# Substitutions in a minibinder against a sialidase family protein

The target was a sialidase family protein from Gammaproteobacteria.

Target sequence: VDQDNLTVSATNLQSLHSTYVDENNKRWSFMNACAVKLDSGRIIVLYVKRNGTTSHALYIRYSDDDGVTWSEYEDIGHFLNMPFYNLLCPCSQGLVKRFGSNRGRIIFPVWYSGVRYRTEEFRAGYIYSDDDGETWHDGSFNN

Starting binder sequence: VDFFFDPGNKKARKLRRKFQEKFQELLRKLADGDLSPSEMRELAEEMNEAVRRFIKDVEKVQRSN

Computed backbone of the complex, before any changes:
Amino acid sequence: VDQDNLTVSATNLQSLHSTYVDENNKRWSFMNACAVKLDSGRIIVLYVKRNGTTSHALYIRYSDDDGVTWSEYEDIGHFLNMPFYNLLCPCSQGLVKRFGSNRGRIIFPVWYSGVRYRTEEFRAGYIYSDDDGETWHDGSFNN
Amino acid sequence: VDFFFDPGNKKARKLRRKFQEKFQELLRKLADGDLSPSEMRELAEEMNEAVRRFIKDVEKVQRSN
């Protein structure tokens, strides 16, 4: 993780979770990492497991030593009711809400589509955690 | 289509960087305070448009290679 702006490059993500080919010759890649640093100093990173153009899992890891060592990955997709065909987390920072209500809320951008290759079907959204990454929720831009 | 890659296409990488900067700017509005219902709708529209434009622009660049 880049210390200056918490940007995770393709090289850094490869080190965190390497591409591999499974026993059925399927290639698995890991992409679209987003990171945030909490006030505790913990770094949380989310990223997507993919085969071809299809997302299969949304993984989380954390580090309590500025990225020197990382927890084992966990799949947090079960908290979320999103189609995973094109779940994206941009390669940029997550945010911690510091003003207004719900201070301390971790926010990560996502976008998704239920229909592959249809530009007008992509929707932006966010996911959030109010318990330092233990549980996750879909955000809403609606009232 | 494969905007999840770091493509070998220099133009696509530049488009991704610009998109990331714009999206981060919009996300800060969500984190920097409470938004009214109308402000949330405007933010959602801006974020959706940023995503759609990015995908359209990347597809155009990939076709013109």
């Amino acid at each position: 993780v880049d210390q200056d702006n918490l940007t995770v490059s393709a090289t850094n993500l490869q080190s965190l979770h390497s591409t591999y080919v499974d026993e059925n010759n399927k290639r698995w890649s890991f992409m679209n990492a987003c990171a945030v640093k909490l006030d505790s100093g913990r770094i949380i990173v989310l990223y997507v497991k993919r085969n071809g153009t299809t997302s299969h899992a949304l993984y989380i890891r954390y580090s309590d030593d500025d990225g020197v060592t990382w927890s084992e990955y966990e799949d947090i997709g079960h908290f979320l009711n999103m189609p995973f065909y094109n779940l994206l987390c941009p390669c940029s920072q997550g945010l911690v809400k510091r003003f207004g209500s719900n201070r301390g809320r971790i926010i990560f951008p996502v976008w998704y589509s239920g229909v592959r290759y249809r530009t007008e079907e992509f929707r932006a959204g966010y996911i959030y955690s109010d318990d330092d990454g233990e549980t996750w929720h879909d955000g809403s831009f609606n009232n | 289509v494969d905007f999840f890659f770091d493509p070998g296409n220099k133009k696509a990488r530049k488009l991704r960087r610009k998109f990331q900067e714009k999206f981060q700017e919009l996300l800060r509005k969500l984190a920097d305070g409470d938004l009214s219902p109308s402000e949330m709708r405007e933010l959602a529209e801006e974020m959706n448009e940023a995503v759609r434009r990015f995908i359209k622009d990347v597809e155009k660049v990939q076709r013109s290679n």

All structures and binding outcomes here were predicted by computation rather than measured.

## Trial 1: A31I and N48I

Binder A31, in helix 1, rested against target L95. Binder N48, in helix 2, touched target R123 and hydrogen-bonded to the A124 backbone. Changing both to isoleucine was predicted to weaken binding greatly, and the starting sequence remained the working design.

No reliable complex was modelled. Isoleucine may have been too bulky at 31, and its side chain could not hydrogen-bond at 48, but the two effects were not separated.

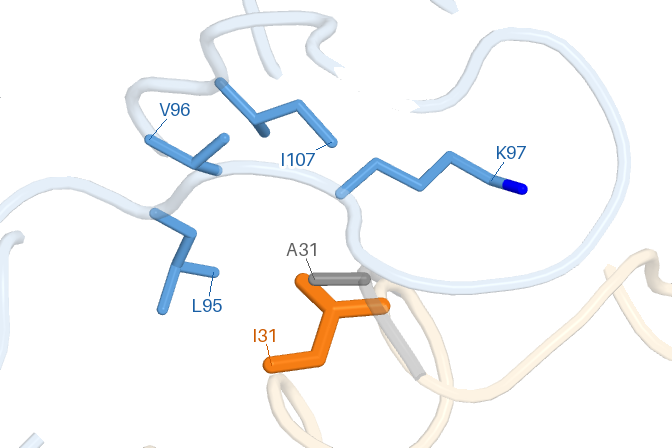
A31I beside target L95, V96, K97 and I107, with the old side chain gray, the new one orange and target residues blue. Only one of the repeated predictions is pictured each time, with dashes for its possible hydrogen bonds; the text follows the consensus of the predictions, so the two can differ.

## Trial 2: F5L, L27R and I55V

In the binder, loop residue F5 touched target M31, helix 1 residue L27 met target L95 and P109, and helix 2 residue I55 met target T119 and F122. The variant with F5L, L27R and I55V ranked far lower.

The binder shifted. Its L5 found no stable partner, while V55 kept both. R27 left target P109, lying against Q93 and L95 and hydrogen-bonding to the G94 backbone. Contacts from binder L30 and L43 were also lost. A long, charged side chain on a nonpolar patch plausibly caused the movement.

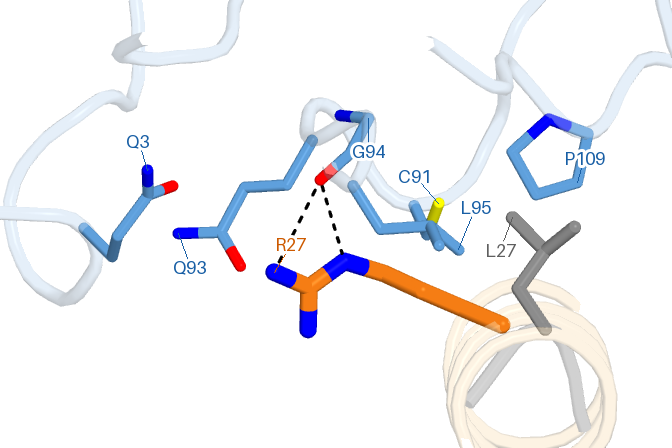
L27R with target Q93, G94, L95 and P109.

## Trial 3: F4E and M47E

Glutamate replaced binder F4, a loop residue against target L88, and binder M47, a helix 2 residue against target F141. The pair was computed to be unfavorable.

E4 met target T53, E47 only grazed target A124, and binder L43 also lost target F141. Trading hydrophobic groups for carboxylates, which are costly to remove from water, probably weakened the packing.

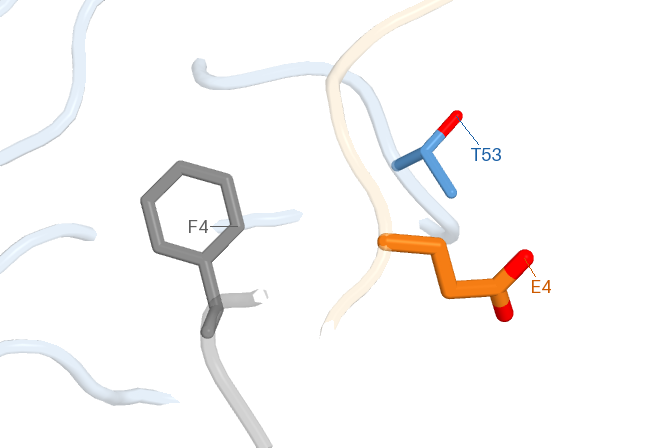
F4E near target T53, with the old binder overlaid on the new pose.

## Trial 4: L30I and A31S

On binder helix 1, L30 contacted target I107 and Y126, and A31 contacted target L95. L30I with A31S gave a poorer predicted binder.

I30 retained only target Y126. S31 stayed on target L95, and new backbone hydrogen bonds joined S31 to target F99 and binder G33 to target K97. These may not have compensated for the lost packing against target I107, or for two residues less suited to a helix.

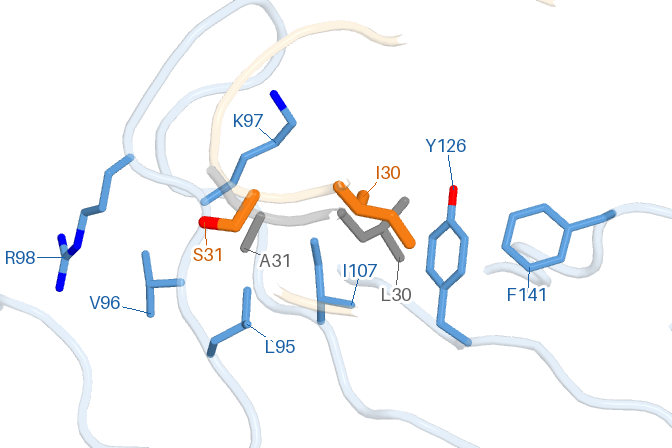
L30I and A31S among target L95, K97, I107 and Y126.

## Trial 5: F19W and A31E

Binder F19, in helix 1, lay against target W111, and A31 against target L95. Together, F19W and A31E were expected to reduce affinity.

W19 had no lasting contact, and binder F23 lost target P109 and A124. E31 kept target L95 and formed a backbone hydrogen bond with target R98. The larger ring or the new charge may have unseated the middle of helix 1.

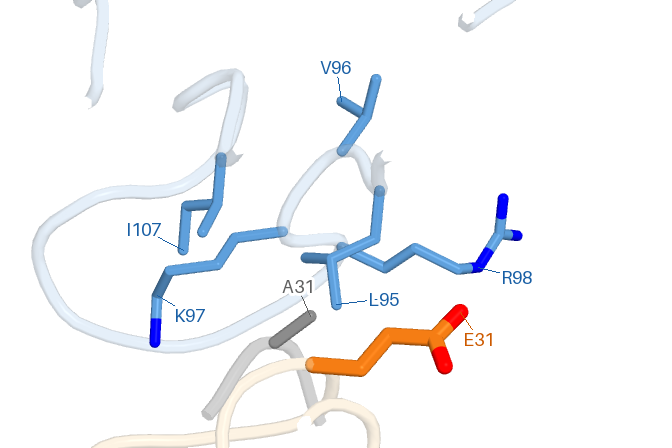
A31E beside target L95, K97 and R98.

## Trial 6: D34A and N48Q

Binder D34, in the loop between the helices, formed a salt bridge with target K97, touched G100 and S101, and hydrogen-bonded to the S101 side chain and backbone. Binder N48 bonded to the target A124 backbone. D34A with N48Q was computed to be strongly unfavorable.

The binder could not be placed with confidence. Alanine lacked the carboxylate behind the loop's polar network, and glutamine may have been too long at 48; either could have contributed.

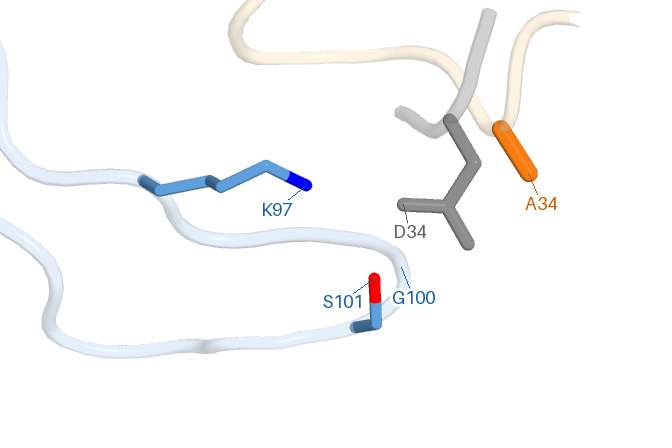
D34A with target K97, G100 and S101.

## Trial 7: Q24M and N48T

Binder Q24, in helix 1, only brushed target Q93 and L95, while N48 engaged target R123 and the A124 backbone. Q24M and N48T were predicted to strengthen binding, and both entered the working design.

M24 settled against target L95, and T48 preserved the asparagine's contacts. Binder R52 gained packing and a hydrogen bond with target E120, although binder F23 lost target P90. The gain could reflect better nonpolar coverage at 24, a more compact hydrogen-bonding group at 48, or both.

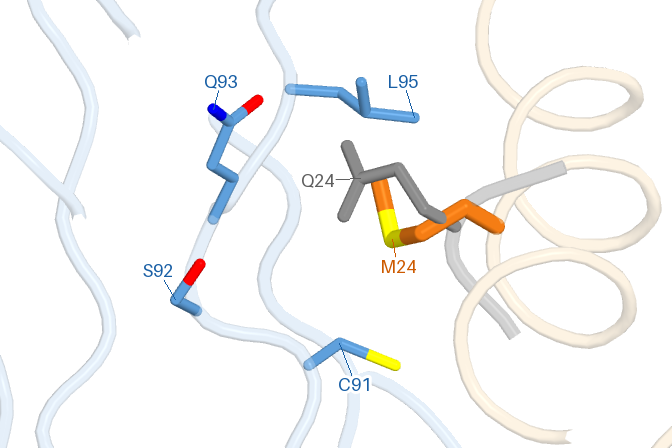
Q24M near target C91, S92, Q93 and L95.

## Trial 8: F3Y and D34V

Binder F3, in the N-terminal loop, skimmed target R50, T53 and Y117, and D34 held target K97, G100 and S101. With F3Y and D34V, the variant ranked lower than the new working design.

Y3 leaned on target T53, but V34 made no persistent contact, and the backbone hydrogen bond between binder A31 and target R98 disappeared. Losing the aspartate's network probably outweighed anything tyrosine added.

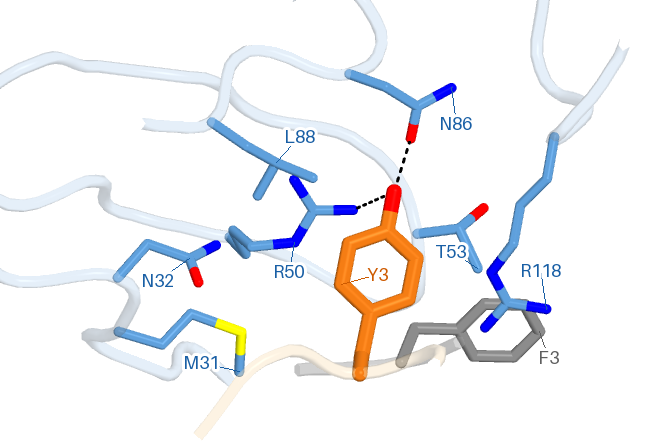
F3Y near target R50, T53 and L88, with the old binder overlaid on the new pose.

## Trial 9: Q20Y and R52F

Binder Q20, in helix 1, touched target C91. Binder R52, in helix 2, hydrogen-bonded to the backbone of target T119, E120 and F122, despite the like charge of target R123 nearby. Q20Y plus R52F was expected to reduce affinity.

Y20 contacted target C91 and S92, and F52 contacted target E120 and E121. Phenylalanine removed the charge repulsion but also the hydrogen bonds, which may have mattered more.

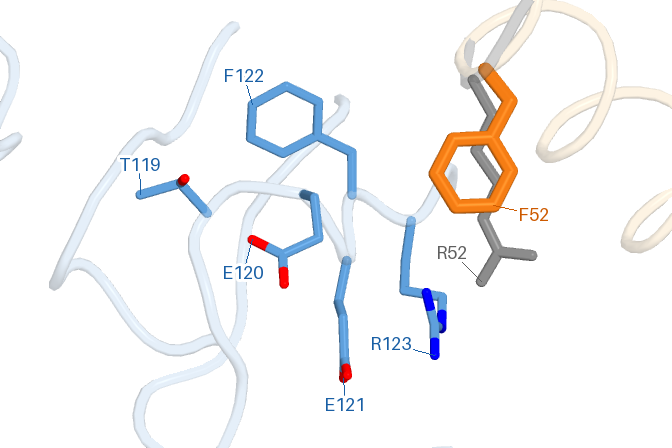
R52F alongside target T119, E120, E121, F122 and R123.

## Trial 10: D32Y and D34G

Binder D32, at the end of helix 1, made glancing contact with target F99, while D34 bonded to target K97 and S101. The combination of D32Y and D34G was a poorer predicted binder.

Y32 lay against target K97 and F99 and hydrogen-bonded to the R98 backbone, but G34 was disengaged. The pose moved, and binder F23, M24 and L27 each lost hydrophobic packing. The tyrosine's contacts apparently could not replace the aspartate's in positioning helix 1.

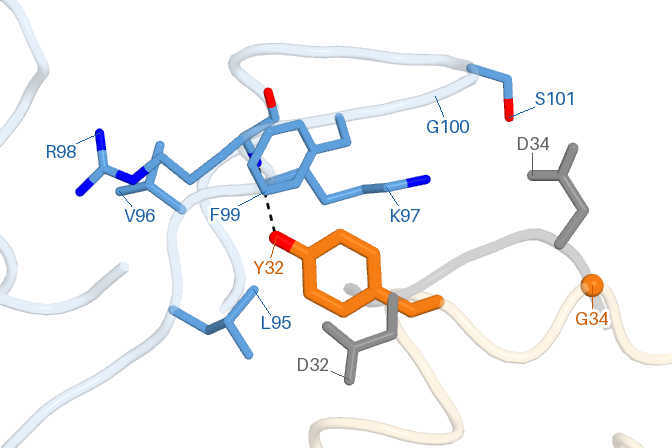
D32Y and D34G with target K97, R98, F99 and S101.

## Trial 11: D2P, D32Y and I55V

Binder loop residue D2 hydrogen-bonded to target Y117, D32 grazed target F99, and I55 touched target W111 and F122. D2P, D32Y and I55V left predicted binding about the same and were not carried forward.

P2 lost the hydrogen bond, Y32 remained peripheral, and V55 kept only target F122. Gains elsewhere, including a bond from the binder F3 backbone to target Y117, may have balanced the losses.

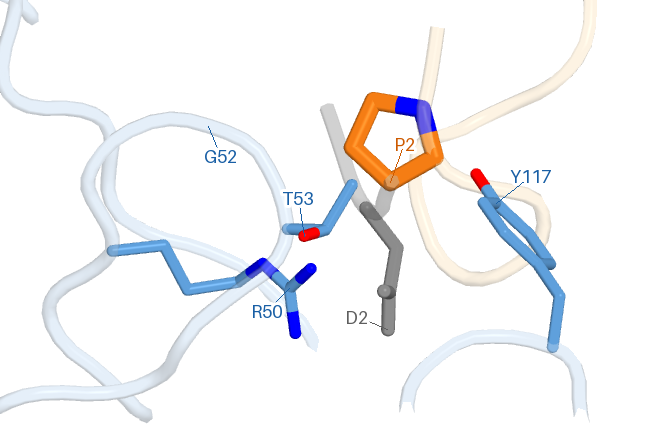
D2P near target R50 and Y117, with the old binder overlaid on the new pose.

## Trial 12: A44I and F54M

On binder helix 2, A44 touched target F141 and F54 touched target W111. A44I with F54M was computed to be roughly neutral, so the working design stood.

I44 reached target Y126 and S140, and M54 stayed on target W111, but binder M40 and M47 lost target F141. The packing seemed to be redistributed without a net benefit.

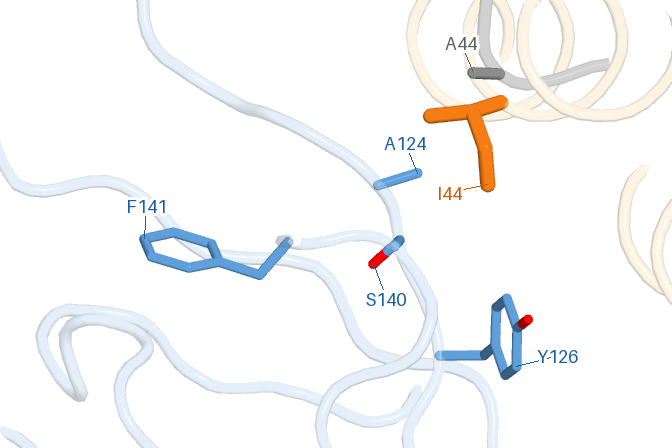
A44I among target A124, Y126, S140 and F141.

## Trial 13: F4Y, D34E and T48P

Binder F4 had no stable partner at this stage, D34 bonded to target K97 and S101, and T48 bonded to the target A124 backbone. F4Y, D34E and T48P were expected to reduce affinity sharply.

No dependable pose emerged. Proline removed the hydroxyl and probably distorted helix 2, while glutamate may have overreached the loop site despite keeping the charge.

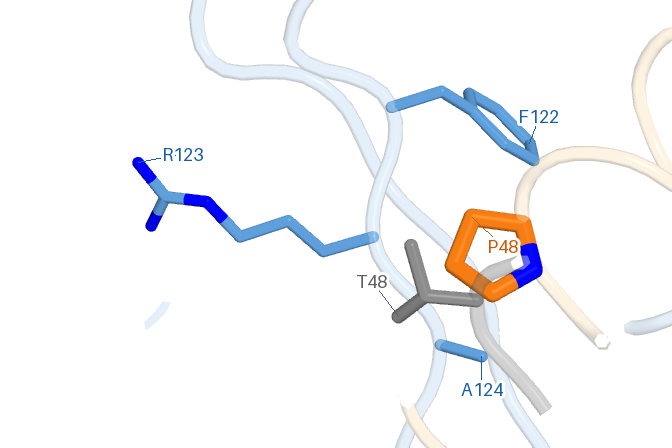
T48P beside target F122, R123 and A124.

## Trial 14: F3I, L27A and K56R

Binder F3 lightly touched target R50, T53 and Y117, and L27 contacted target L95, I107 and P109. Binder K56, in helix 2, had no regular contact. The variant with F3I, L27A and K56R ranked higher and became the working design.

I3 brushed target Y117, A27 kept only target P109, and R56 reached target T119. Binder F5, F23 and L30 gained target M31, P90 and F141, respectively. A smaller residue at 27 may have let its neighbors seat better, though no substitution was tested alone.

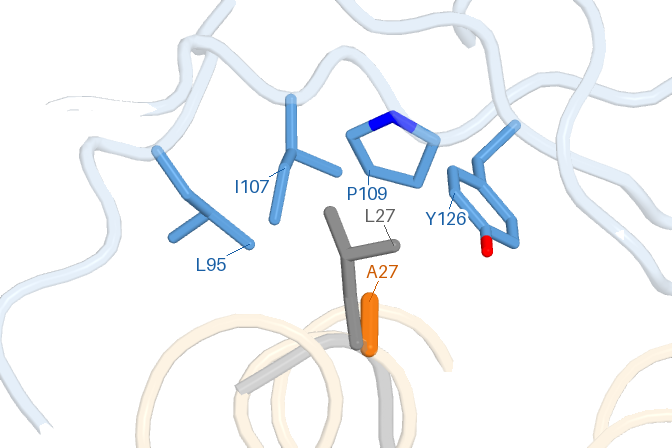
L27A facing target L95, I107, P109 and Y126.

## Trial 15: F23I and A27G

In helix 1, binder F23 spread across target P90, C91, P109, V110 and A124, and A27 touched target P109. F23I with A27G was predicted to weaken binding.

I23 retained only target P109, G27 scarcely reached the target, and binder A31 and I55 also lost contacts. Isoleucine probably could not fill the ring's space, and glycine may have loosened the helix.

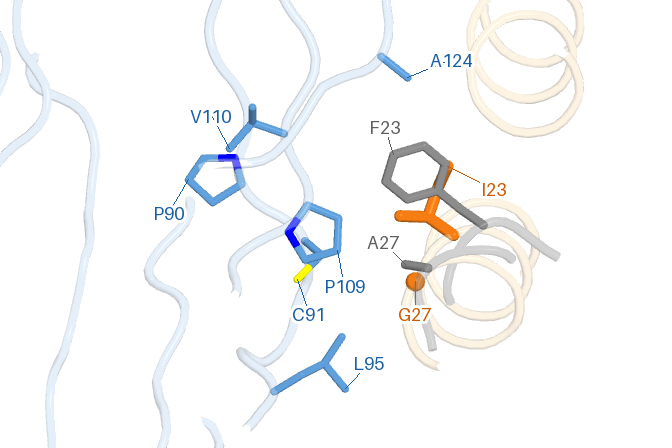
F23I and A27G with target P90, L95, P109 and A124.

## Trial 16: Q20E and I55V

Binder Q20 now hydrogen-bonded to the target P90 backbone, and I55 contacted target W111, T119 and F122. Q20E and I55V were computed to be favorable and joined the working design.

E20 rested on target C91 without that hydrogen bond, V55 kept target T119 and F122, and binder M24 gained target S92. Binder M40 and T48 each lost some packing. These contacts did not clearly explain the improvement.

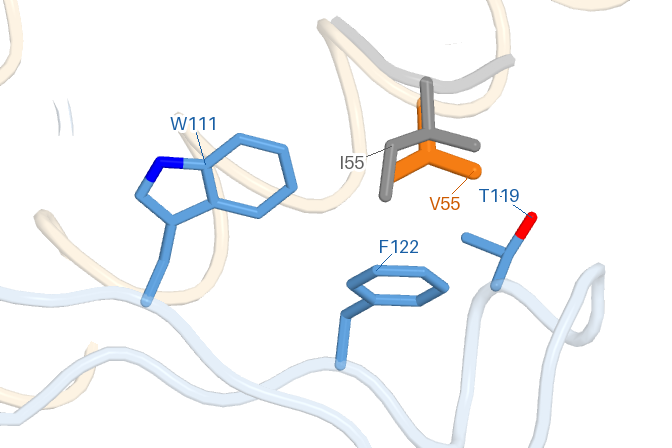
I55V beside target W111, T119 and F122.

## Trial 17: I3V, F19Y and V55I

Binder I3 lay against target Y117, F19 against target W111, and V55 against target T119 and F122. Introducing I3V, F19Y and V55I produced a poorer predicted binder.

V3 only skimmed target T53, Y19 had no stable contact, and I55 kept just target F122. As with F19W, binder F23 also lost packing, which suggested that position 19 accommodated larger, more polar rings poorly. The other substitutions may have contributed.

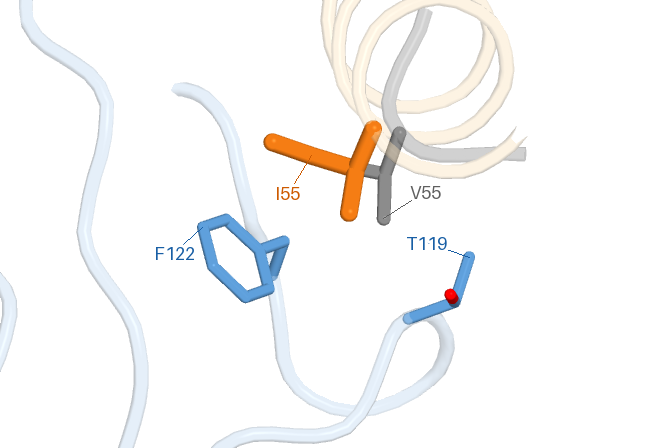
V55I next to target T119 and F122.

## Trial 18: F23H and D34H

Binder F23 contacted target P109, V110, W111 and A124, and D34 maintained its network with target K97, G100 and S101. With histidine at both positions, the variant ranked far lower.

H23 touched only target C91 and P109, H34 grazed target G100, and binder D2 lost its salt bridge to target R50. A polar ring in the hydrophobic site and removal of the loop's negative charge probably weakened two anchors at once.

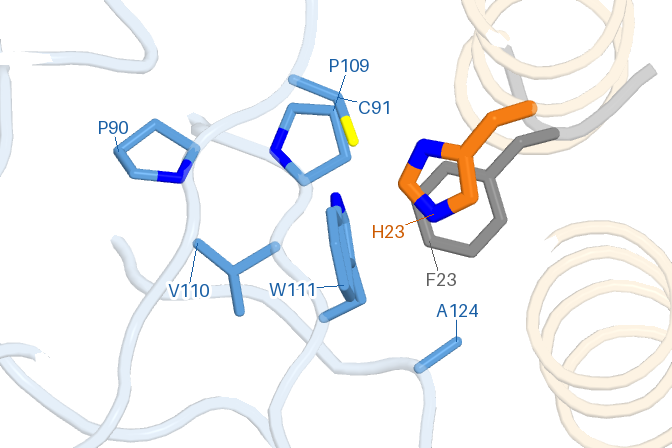
F23H among target C91, P109, V110, W111 and A124.

## The final design

The best design came from trial 16 and ranked far higher than the start, with a confidently predicted interface. It carried F3I, Q20E, Q24M, L27A, N48T, I55V and K56R.

Final sequence: VDIFFDPGNKKARKLRRKFEEKFMELARKLADGDLSPSEMRELAEEMTEAVRRFVRDVEKVQRSN

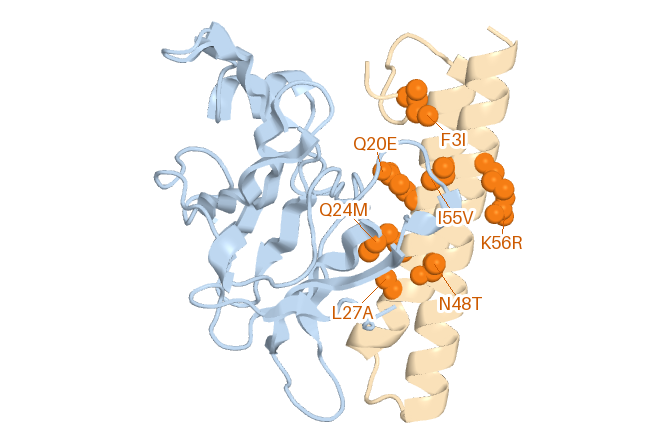
The final complex, with the target pale blue, the binder pale orange and side chains that differ from the start as orange spheres.

## What the predictions favored

Substitutions were always made in groups, so the preferences at single positions were inferred. The predictions favored a broad hydrophobic binder face. Phenylalanine at 23 covered target P109, V110, W111 and A124, with phenylalanine at 19 also on target W111. Binder F4, F5, V51 and F54 surrounded that same tryptophan, while binder L30, M40, A44 and M47 gathered around target F141. Near target L95 and P109, the favored combination was methionine at 24 with small alanines at 27 and 31. Valine sufficed at 55, against target T119 and F122.

The favored polar anchors were aspartate at 34 for target K97 and S101, a compact hydrogen-bonding residue such as threonine at 48 for the target A124 backbone, and arginine at 52 for the backbone of target E120 and F122.

The predictions disfavored every variant that replaced binder F19, F23, A31 or D34. They also argued against arginine or glycine at 27, glutamate at 47, phenylalanine at 52, and isoleucine, glutamine or proline at 48.